Fitting a nanobody to an antibiotic biosynthesis monooxygenase

A protein surface that mixes oily and charged side chains poses a chemical problem: a binder must cover the nonpolar groups without leaving polar ones buried and unpaired. The target here, an antibiotic biosynthesis monooxygenase from Hyphomicrobiales, presents such a mixture across its helices and strands.

Target sequence: MIYLVATLKIKPGSLPAINEAVADCIAGTRNEPGNISYDLFQSTTDEDTIVFVERWEDQAAIDNHFVEPHFLAWREAGSKFFLDRTIEIIEPANVKTL

Starting nanobody: EVQLVESGGGLVQPGGSLTLSCAASGFTVSLDIMAWYRQAPGKKRELVAYITGSSGIRYMKSVKGRFTISRDNAKNSVYLQMNSLRAEDTAVYYCAASTYSHFGVYWGQGTLVTVSS

Backbone model:
Amino acid sequence: MIYLVATLKIKPGSLPAINEAVADCIAGTRNEPGNISYDLFQSTTDEDTIVFVERWEDQAAIDNHFVEPHFLAWREAGSKFFLDRTIEIIEPANVKTL
Amino acid sequence: EVQLVESGGGLVQPGGSLTLSCAASGFTVSLDIMAWYRQAPGKKRELVAYITGSSGIRYMKSVKGRFTISRDNAKNSVYLQMNSLRAEDTAVYYCAASTYSHFGVYWGQGTLVTVSS
Repeated sequence: MIYLVATLKIKPGSLPAINEAVADCIAGTRNEPGNISYDLFQSTTDEDTIVFVERWEDQAAIDNHFVEPHFLAWREAGSKFFLDRTIEIIEPANVKTL
Repeated sequence: EVQLVESGGGLVQPGGSLTLSCAASGFTVSLDIMAWYRQAPGKKRELVAYITGSSGIRYMKSVKGRFTISRDNAKNSVYLQMNSLRAEDTAVYYCAASTYSHFGVYWGQGTLVTVSS
């Protein structure tokens, strides 16, 4: 199981347009084989920071996600709102749910 | 400026072969996801194959075993070797890149492949 964390800085005031542009990507991604979860969050202390937190079965599932039509459409429509982006792919040594 | 230029399309008989090329500039193909898409008249653009920076490769079901995607880092280029071509492979073929150094998705202008007797 792999975590993907994408942290984005967005143009002020763009979140409503981003939410509209990303809706099909979120729905489509949750139907992809090998997606465990796919969630978008906004920072409560910085309204211009949003974070995707994603869980994937393996790297092959992530590689396929990056070429899905719904992902590419999101990248195309959303890119004009991004000021910065960091993507971390995390292969945990252990995961314990409390 | 990111630029993708496809070449190698043409007219070919069923069972024939073509090699498509995608020359990239403005980014390094070995670090990004490179894909081939195709679009037949009146149909939606569909994924044909992709290659990742980690050399992960995937093909659509109907082309697996007939098509081969490859990368030449020295030429900053991606190729699609198409063998055993069929009439249903007739389409405009597009090279695409999902780059980490630029936001968005970049497309070439397309190259026409026609498979006909």

Every binding outcome here is computed from a predicted structure, and nothing is measured. Residues are numbered sequentially along each chain rather than by an antibody convention, and CDR1, CDR2 and CDR3 are the nanobody's variable loops. Substitutions are always made in the working design, the best nanobody so far. At first this is the starting sequence, which has no reliable placement on the target.

Design 1. Does predicted binding go up, go down or stay flat with Y50N and H102Y?

Result: Down. CDR2 trades an aromatic ring for a small amide, while CDR3 gains a tyrosine. Neither nanobody docks convincingly, so contacts cannot explain the decline. The starting sequence stays.

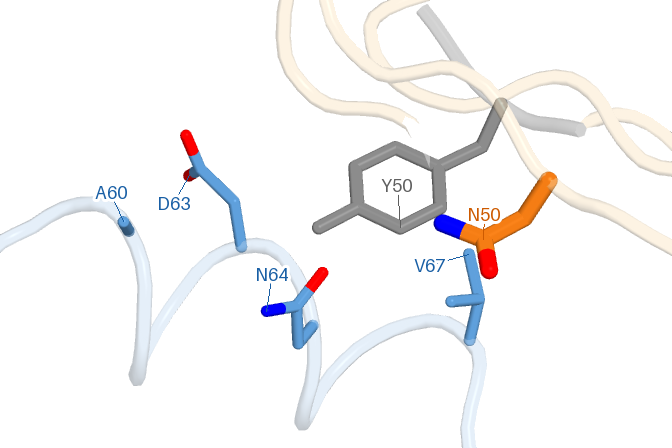
Y50N is shown near target A60, D63, N64 and V67, with the old side chain gray, the new one orange and target residues blue. These views use one predicted model apiece and draw its polar contacts as dashes; some don't hold up in repeat predictions, and the text doesn't count them.

Design 2. Is predicted binding better after F103L, or not?

Result: Not better; about the same. This CDR3 side chain loses its ring but remains hydrophobic, and the nanobody's placement is still uncertain. The substitution is dropped.

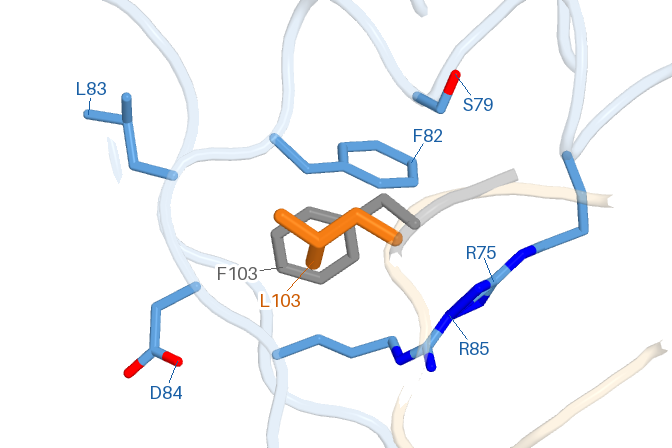
F103L is shown with target S79, F82, D84 and R85.

Design 3. What happens to modelled binding in the H102Q variant?

Result: It likely stays put. Contacts can now be read, with the backbone of Q102 in CDR3 hydrogen bonding to target R75 and R85. They bring no clear advantage, so the working design keeps its histidine.

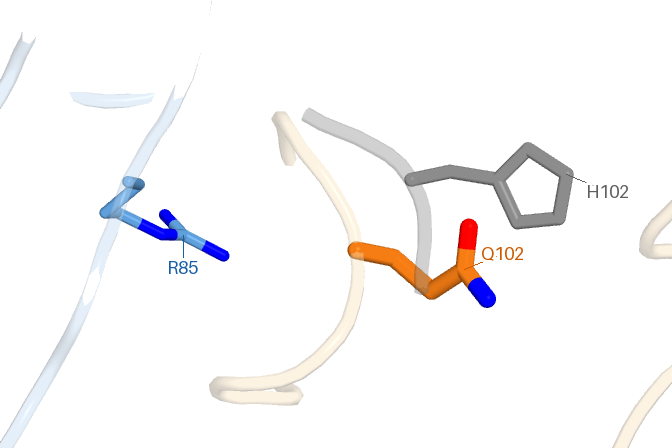
H102Q is shown beside target R85.

Design 4. Up, down or flat: how do V29I and T99S affect predicted binding?

Result: Up. The nanobody now has a defined placement, in which the backbone of S99 in CDR3 hydrogen bonds to target R75. I29 in CDR1 makes no lasting contact. Removing threonine's methyl branch may help CDR3 settle, but neither substitution is tested alone. Both enter the working design.

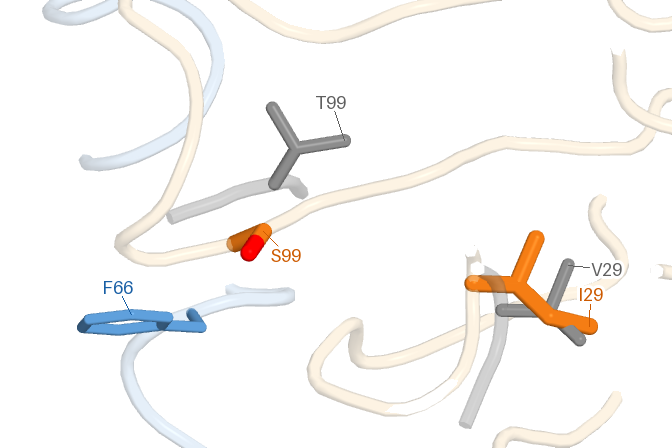
T99S and V29I are shown with target F66, the old binder laid onto the new pose.

Design 5. Does H102R improve computed binding, or not?

Result: It does. Arginine keeps the backbone hydrogen bonds that histidine makes to target R75 and R85, and binder S101 gains one to R85. Meanwhile, binder S98 loses its packing against target F66, and binder Y100 loses contact with target Q59 and I89. The benefit may come from a shift in the loop, since the arginine side chain has no evident partner. R102 is carried forward.

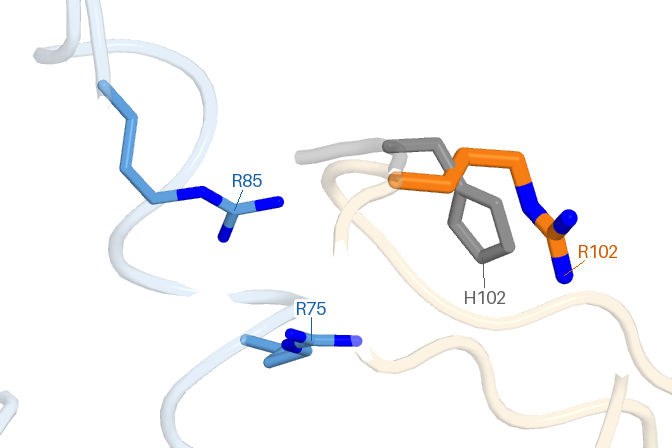
H102R is shown with target R75 and R85.

Design 6. What happens to predicted binding with A35F, R58Y and S98R?

Result: It likely falls sharply. In the working design, A35 in CDR1 grazes target V67, R58 in CDR2 has no stable partner, and S98 in CDR3 hydrogen bonds to the backbone of target F66. The variant can no longer be placed reliably. Crowding by the larger side chains at 35 and 98 is a plausible cause, and all three substitutions are discarded.

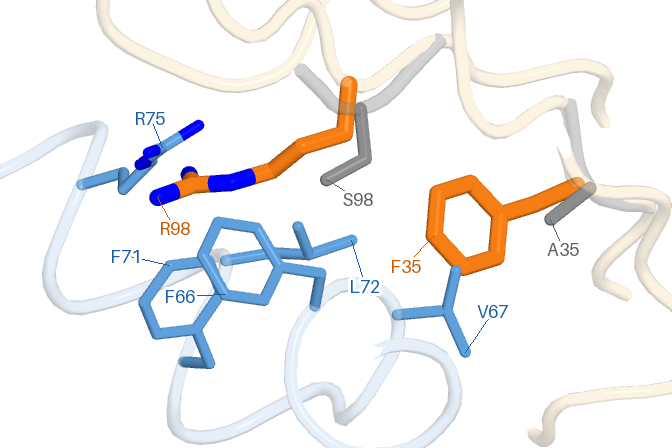
S98R and A35F are shown near target F66, V67 and L72, the variant laid onto the earlier design's pose.

Design 7. Does R102L send modelled binding up or down, or leave it flat?

Result: Far down. Leucine preserves the backbone bonds to target R75 and R85, but other contacts change. Binder Y100 gains packing with target I87 and loses its hydrogen bond to target D63, while binder I33 and F103 stop packing against target V67 and F82, respectively. This suggests that position 102 influences how other residues sit. Arginine stays.

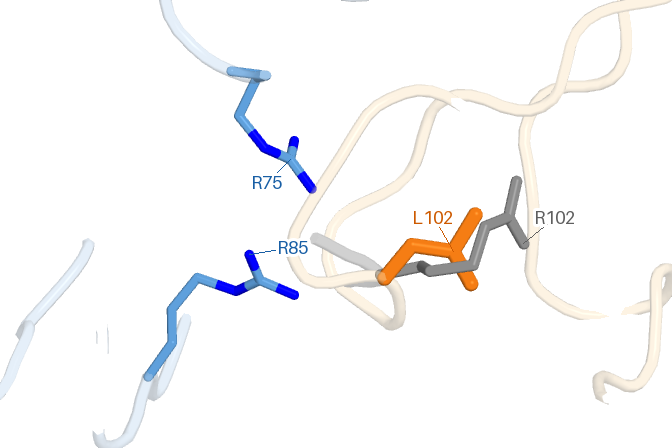
R102L is shown with target R75 and R85.

Design 8. Is binding expected to be better after S98V, F103G and V105I?

Result: No, it is much worse. Before these CDR3 substitutions, S98 bonds to the backbone of target F66, F103 rests against target F82, D84 and R85, and V105 meets target L72 and R75. Afterward, no dependable arrangement emerges. Glycine removes a ring and may loosen the loop, although its effect cannot be separated from the others. None is kept.

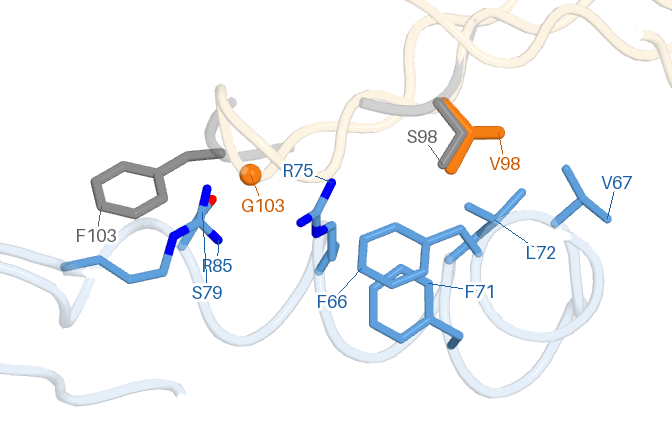
F103G and S98V are shown near target F66, L72, R75 and R85, the variant laid onto the earlier design's pose.

Design 9. What happens to computed binding in the R102K variant?

Result: It likely drops steeply. Lysine retains both the positive charge and the backbone bonds to target R75 and R85, so the contacts do not explain the loss. Charge alone appears insufficient here, and the working design keeps arginine.

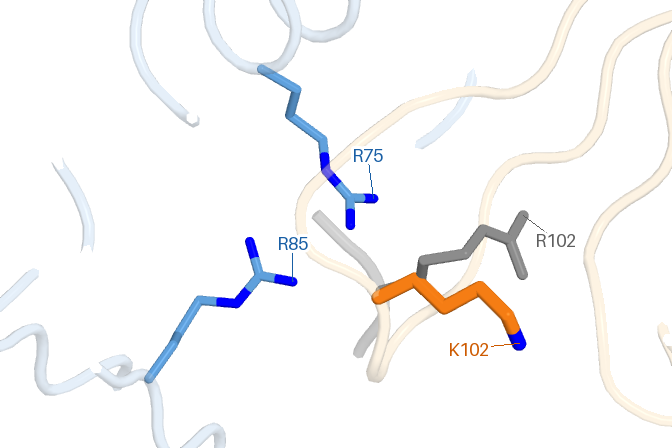
R102K is shown with target R75 and R85.

Design 10. Up, down or flat: where does predicted binding go with L31D and S98I?

Result: Up. Position 98 exchanges serine's hydrogen bond for isoleucine's packing against target F66, V67 and L72. Binder R58 also gains packing and a hydrogen bond with target N64, while binder I33 eases away from target V67. Covering the hydrophobic patch is a plausible source of the gain. Position 31 in CDR1 has no steady partner before or after, but could contribute indirectly. Both substitutions are carried forward.

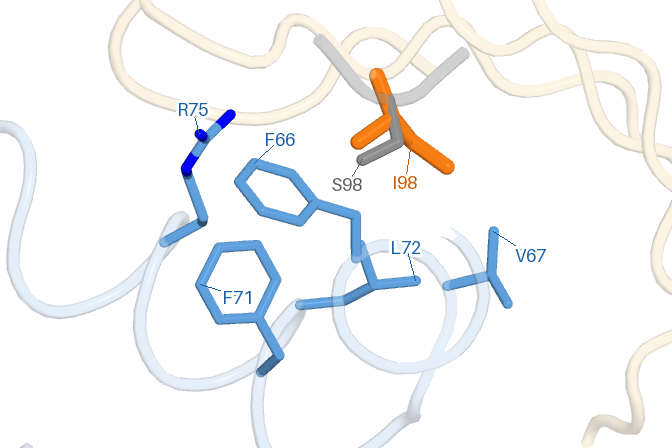
S98I is shown with target F66, V67, F71, L72 and R75.

Design 11. Is modelled binding better after F103P, G104E and V105T, or not?

Result: Better, yes. P103 keeps the packing against target S79 and R85 but gives up target F82. Position 104 loses its faint contact with target R75 and S79, and T105 only brushes target L72, where valine lies against both L72 and R75. These reduced contacts do not explain the gain. Proline may stiffen CDR3, and glutamate may suit the nearby target arginines electrostatically. All three join the working design.

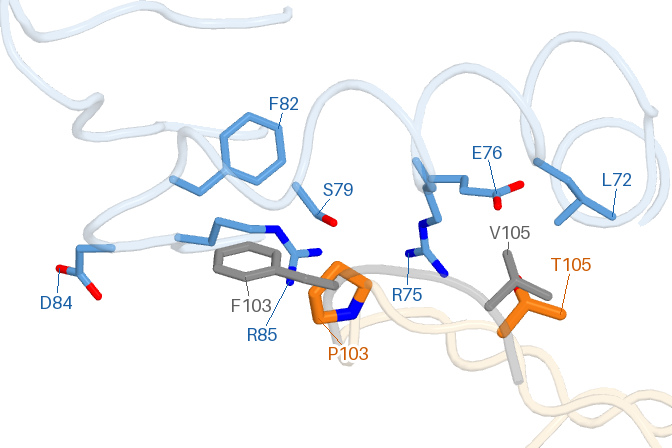
F103P and V105T are shown with target L72, R75, S79, F82 and R85.

Design 12. What becomes of predicted binding with Y100V and P103E?

Result: It likely goes far down. Y100 in CDR3 packs against target D63 and F66 and hydrogen bonds to D63 and, through its backbone, to target R75. Valine keeps only the F66 contact. E103 forms a salt bridge with target R85, but binder Y50, S101 and R102 lose hydrogen bonds. The new charge pair apparently cannot offset these losses, and neither substitution is kept.

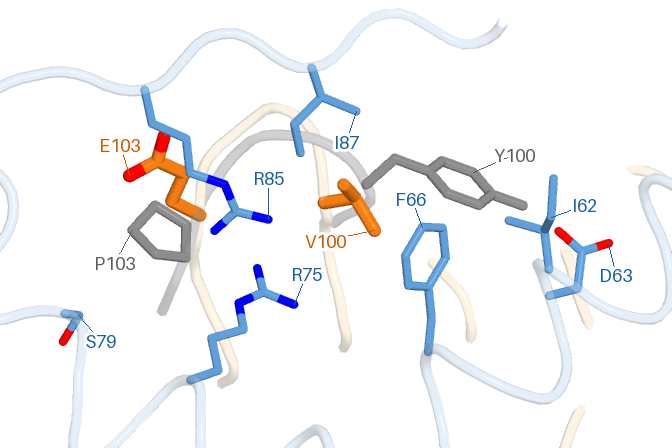
Y100V and P103E are shown with target D63, F66, R75 and R85.

Design 13. Is computed binding up, down or flat with S99E and R102I?

Result: Down, by a wide margin. Both positions keep their backbone bonds to target R75, and binder P103 adds one. However, the backbones of binder Y100 and S101 lose their bonds to target R75 and R85, respectively. The loop seems to rearrange, and the outcome agrees with the earlier cost of replacing R102, though S99E may share the blame. The working design is unchanged.

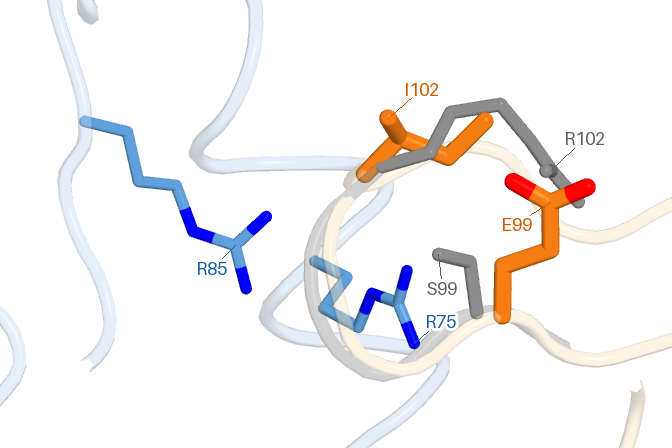
S99E and R102I are shown with target R75 and R85.

Design 14. Do Y100L and P103S make predicted binding better, or not?

Result: Not better; far worse. Leucine, like valine, touches target F66 but lacks tyrosine's contacts with target D63 and R75. S103 merely skims target R75 and R85, without proline's packing. A purely hydrocarbon side chain seems inadequate at 100, although both designs that try one also remove P103. The pair is discarded.

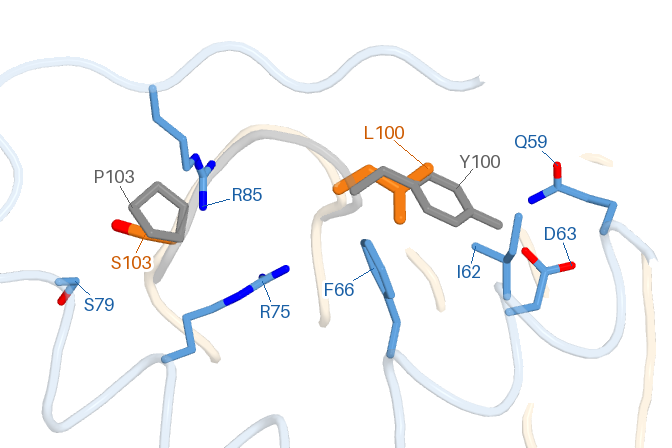
Y100L and P103S are shown with target D63, F66, R75, S79 and R85.

Design 15. What happens to modelled binding in the Y50K variant?

Result: It likely goes down. Y50 in CDR2 lies across target D63, N64 and V67 and hydrogen bonds to N64. Lysine keeps all of this except the D63 contact, despite their opposite charges. Binder R58 swaps its hydrogen bond to N64 for a salt bridge with target E68, and binder I33 regains packing with V67. A broad ring probably fits this surface better than a flexible chain, and tyrosine stays.

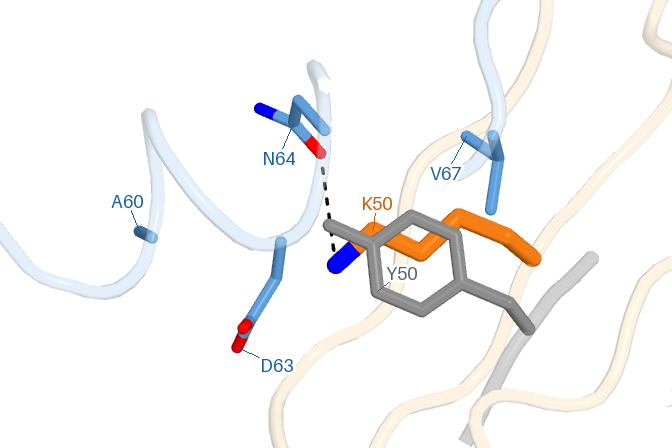
Y50K is shown with target A60, D63, N64 and V67.

Design 16. Up, down or flat: how is binding expected to respond to I33E and S99M?

Result: Sharply down. In the working design, I33 in CDR1 lightly touches target D63, F66 and V67, and the S99 backbone bonds to target R75. The variant has no trustworthy placement. Glutamate may be unwelcome beside an acid and a nonpolar patch, and methionine may disturb CDR3. Neither is retained.

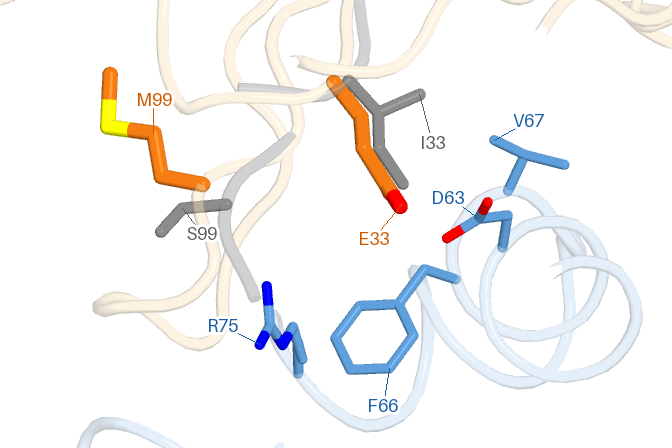
I33E and S99M are shown near target D63, F66, V67 and R75, the variant laid onto the earlier design's pose.

Design 17. Is computed binding better with R58S, I98F and S99D?

Result: No, it is far worse. S58 loses arginine's hold on target N64, F98 meets target V67 and L72 but misses F66, and D99 has only a glancing contact with target R75. Binder Y100 and S101 also lose backbone bonds. New hydrogen bonds from Y100 to target Q59 and from binder P103 to R75 apparently do not compensate. No single cause can be isolated, and all three substitutions are dropped.

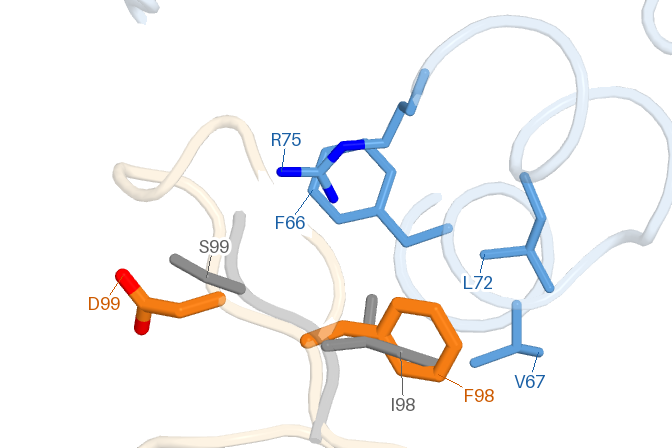
I98F and S99D are shown with target F66, V67, L72 and R75.

Design 18. What happens to predicted binding with I98L and S99T?

Result: It likely falls a long way. L98 reaches target L72 but no longer F66 or V67, and binder positions 99 and 100 lose their backbone bonds to target R75. Y100 picks up target Q59, I62 and I89, while binder Y50 loses its packing with target D63 and its bond to target N64. Even small differences in branching appear able to shift the interface. Neither substitution is kept.

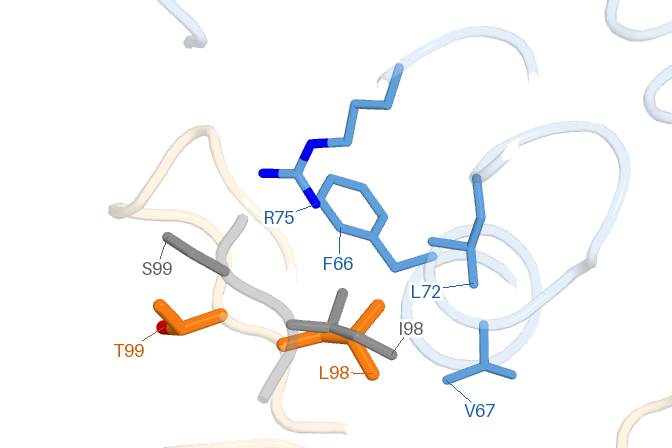
I98L and S99T are shown with target F66, V67, L72 and R75.

The best overall is design 11, which carries V29I, L31D, S98I, T99S, H102R, F103P, G104E and V105T. Its interface is confidently modelled, and its predicted binding is far better than that of the start.

Final nanobody: EVQLVESGGGLVQPGGSLTLSCAASGFTISDDIMAWYRQAPGKKRELVAYITGSSGIRYMKSVKGRFTISRDNAKNSVYLQMNSLRAEDTAVYYCAAISYSRPETYWGQGTLVTVSS

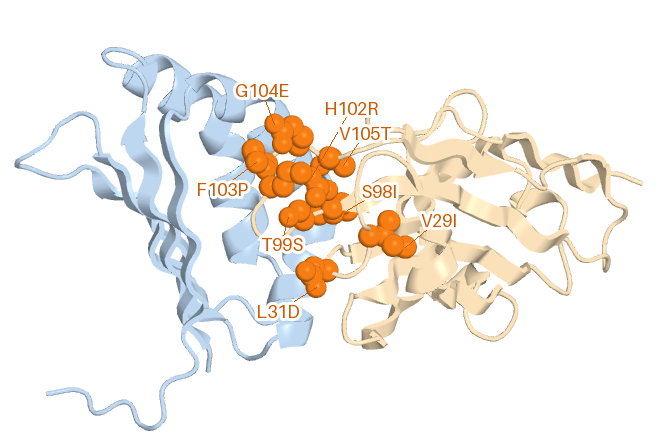
The whole final complex is shown with the target pale blue, the binder pale orange and the side chains that differ from the start as orange spheres.

Against this target, the predictions favor a binder that covers the hydrophobic patch of F66, V67 and L72 and pairs the polar groups around it. Isoleucine at binder position 98 spans the patch. From the nanobody framework, L47 rests on target V67, Y37 bonds to that residue's backbone, and W107 meets target L72. Tyrosines at binder positions 50 and 100 combine packing with hydrogen bonds to target N64 and D63, respectively, supported by binder R58 and T52.

Target R75 and R85 are engaged largely by the backbone of binder residues 99 to 102, so the side chains here probably matter through loop shape. The favored combination is a small serine at 99, arginine at 102 and proline at 103, the last lying against target S79 and R85.

The clearest things to avoid are lysine or leucine at binder position 102 and lysine at 50, each of which lowers predicted binding on its own. With less certainty, because they come in combination, the predictions also disfavor replacing I98, enlarging S99, making Y100 aliphatic or placing an acid at binder position 33.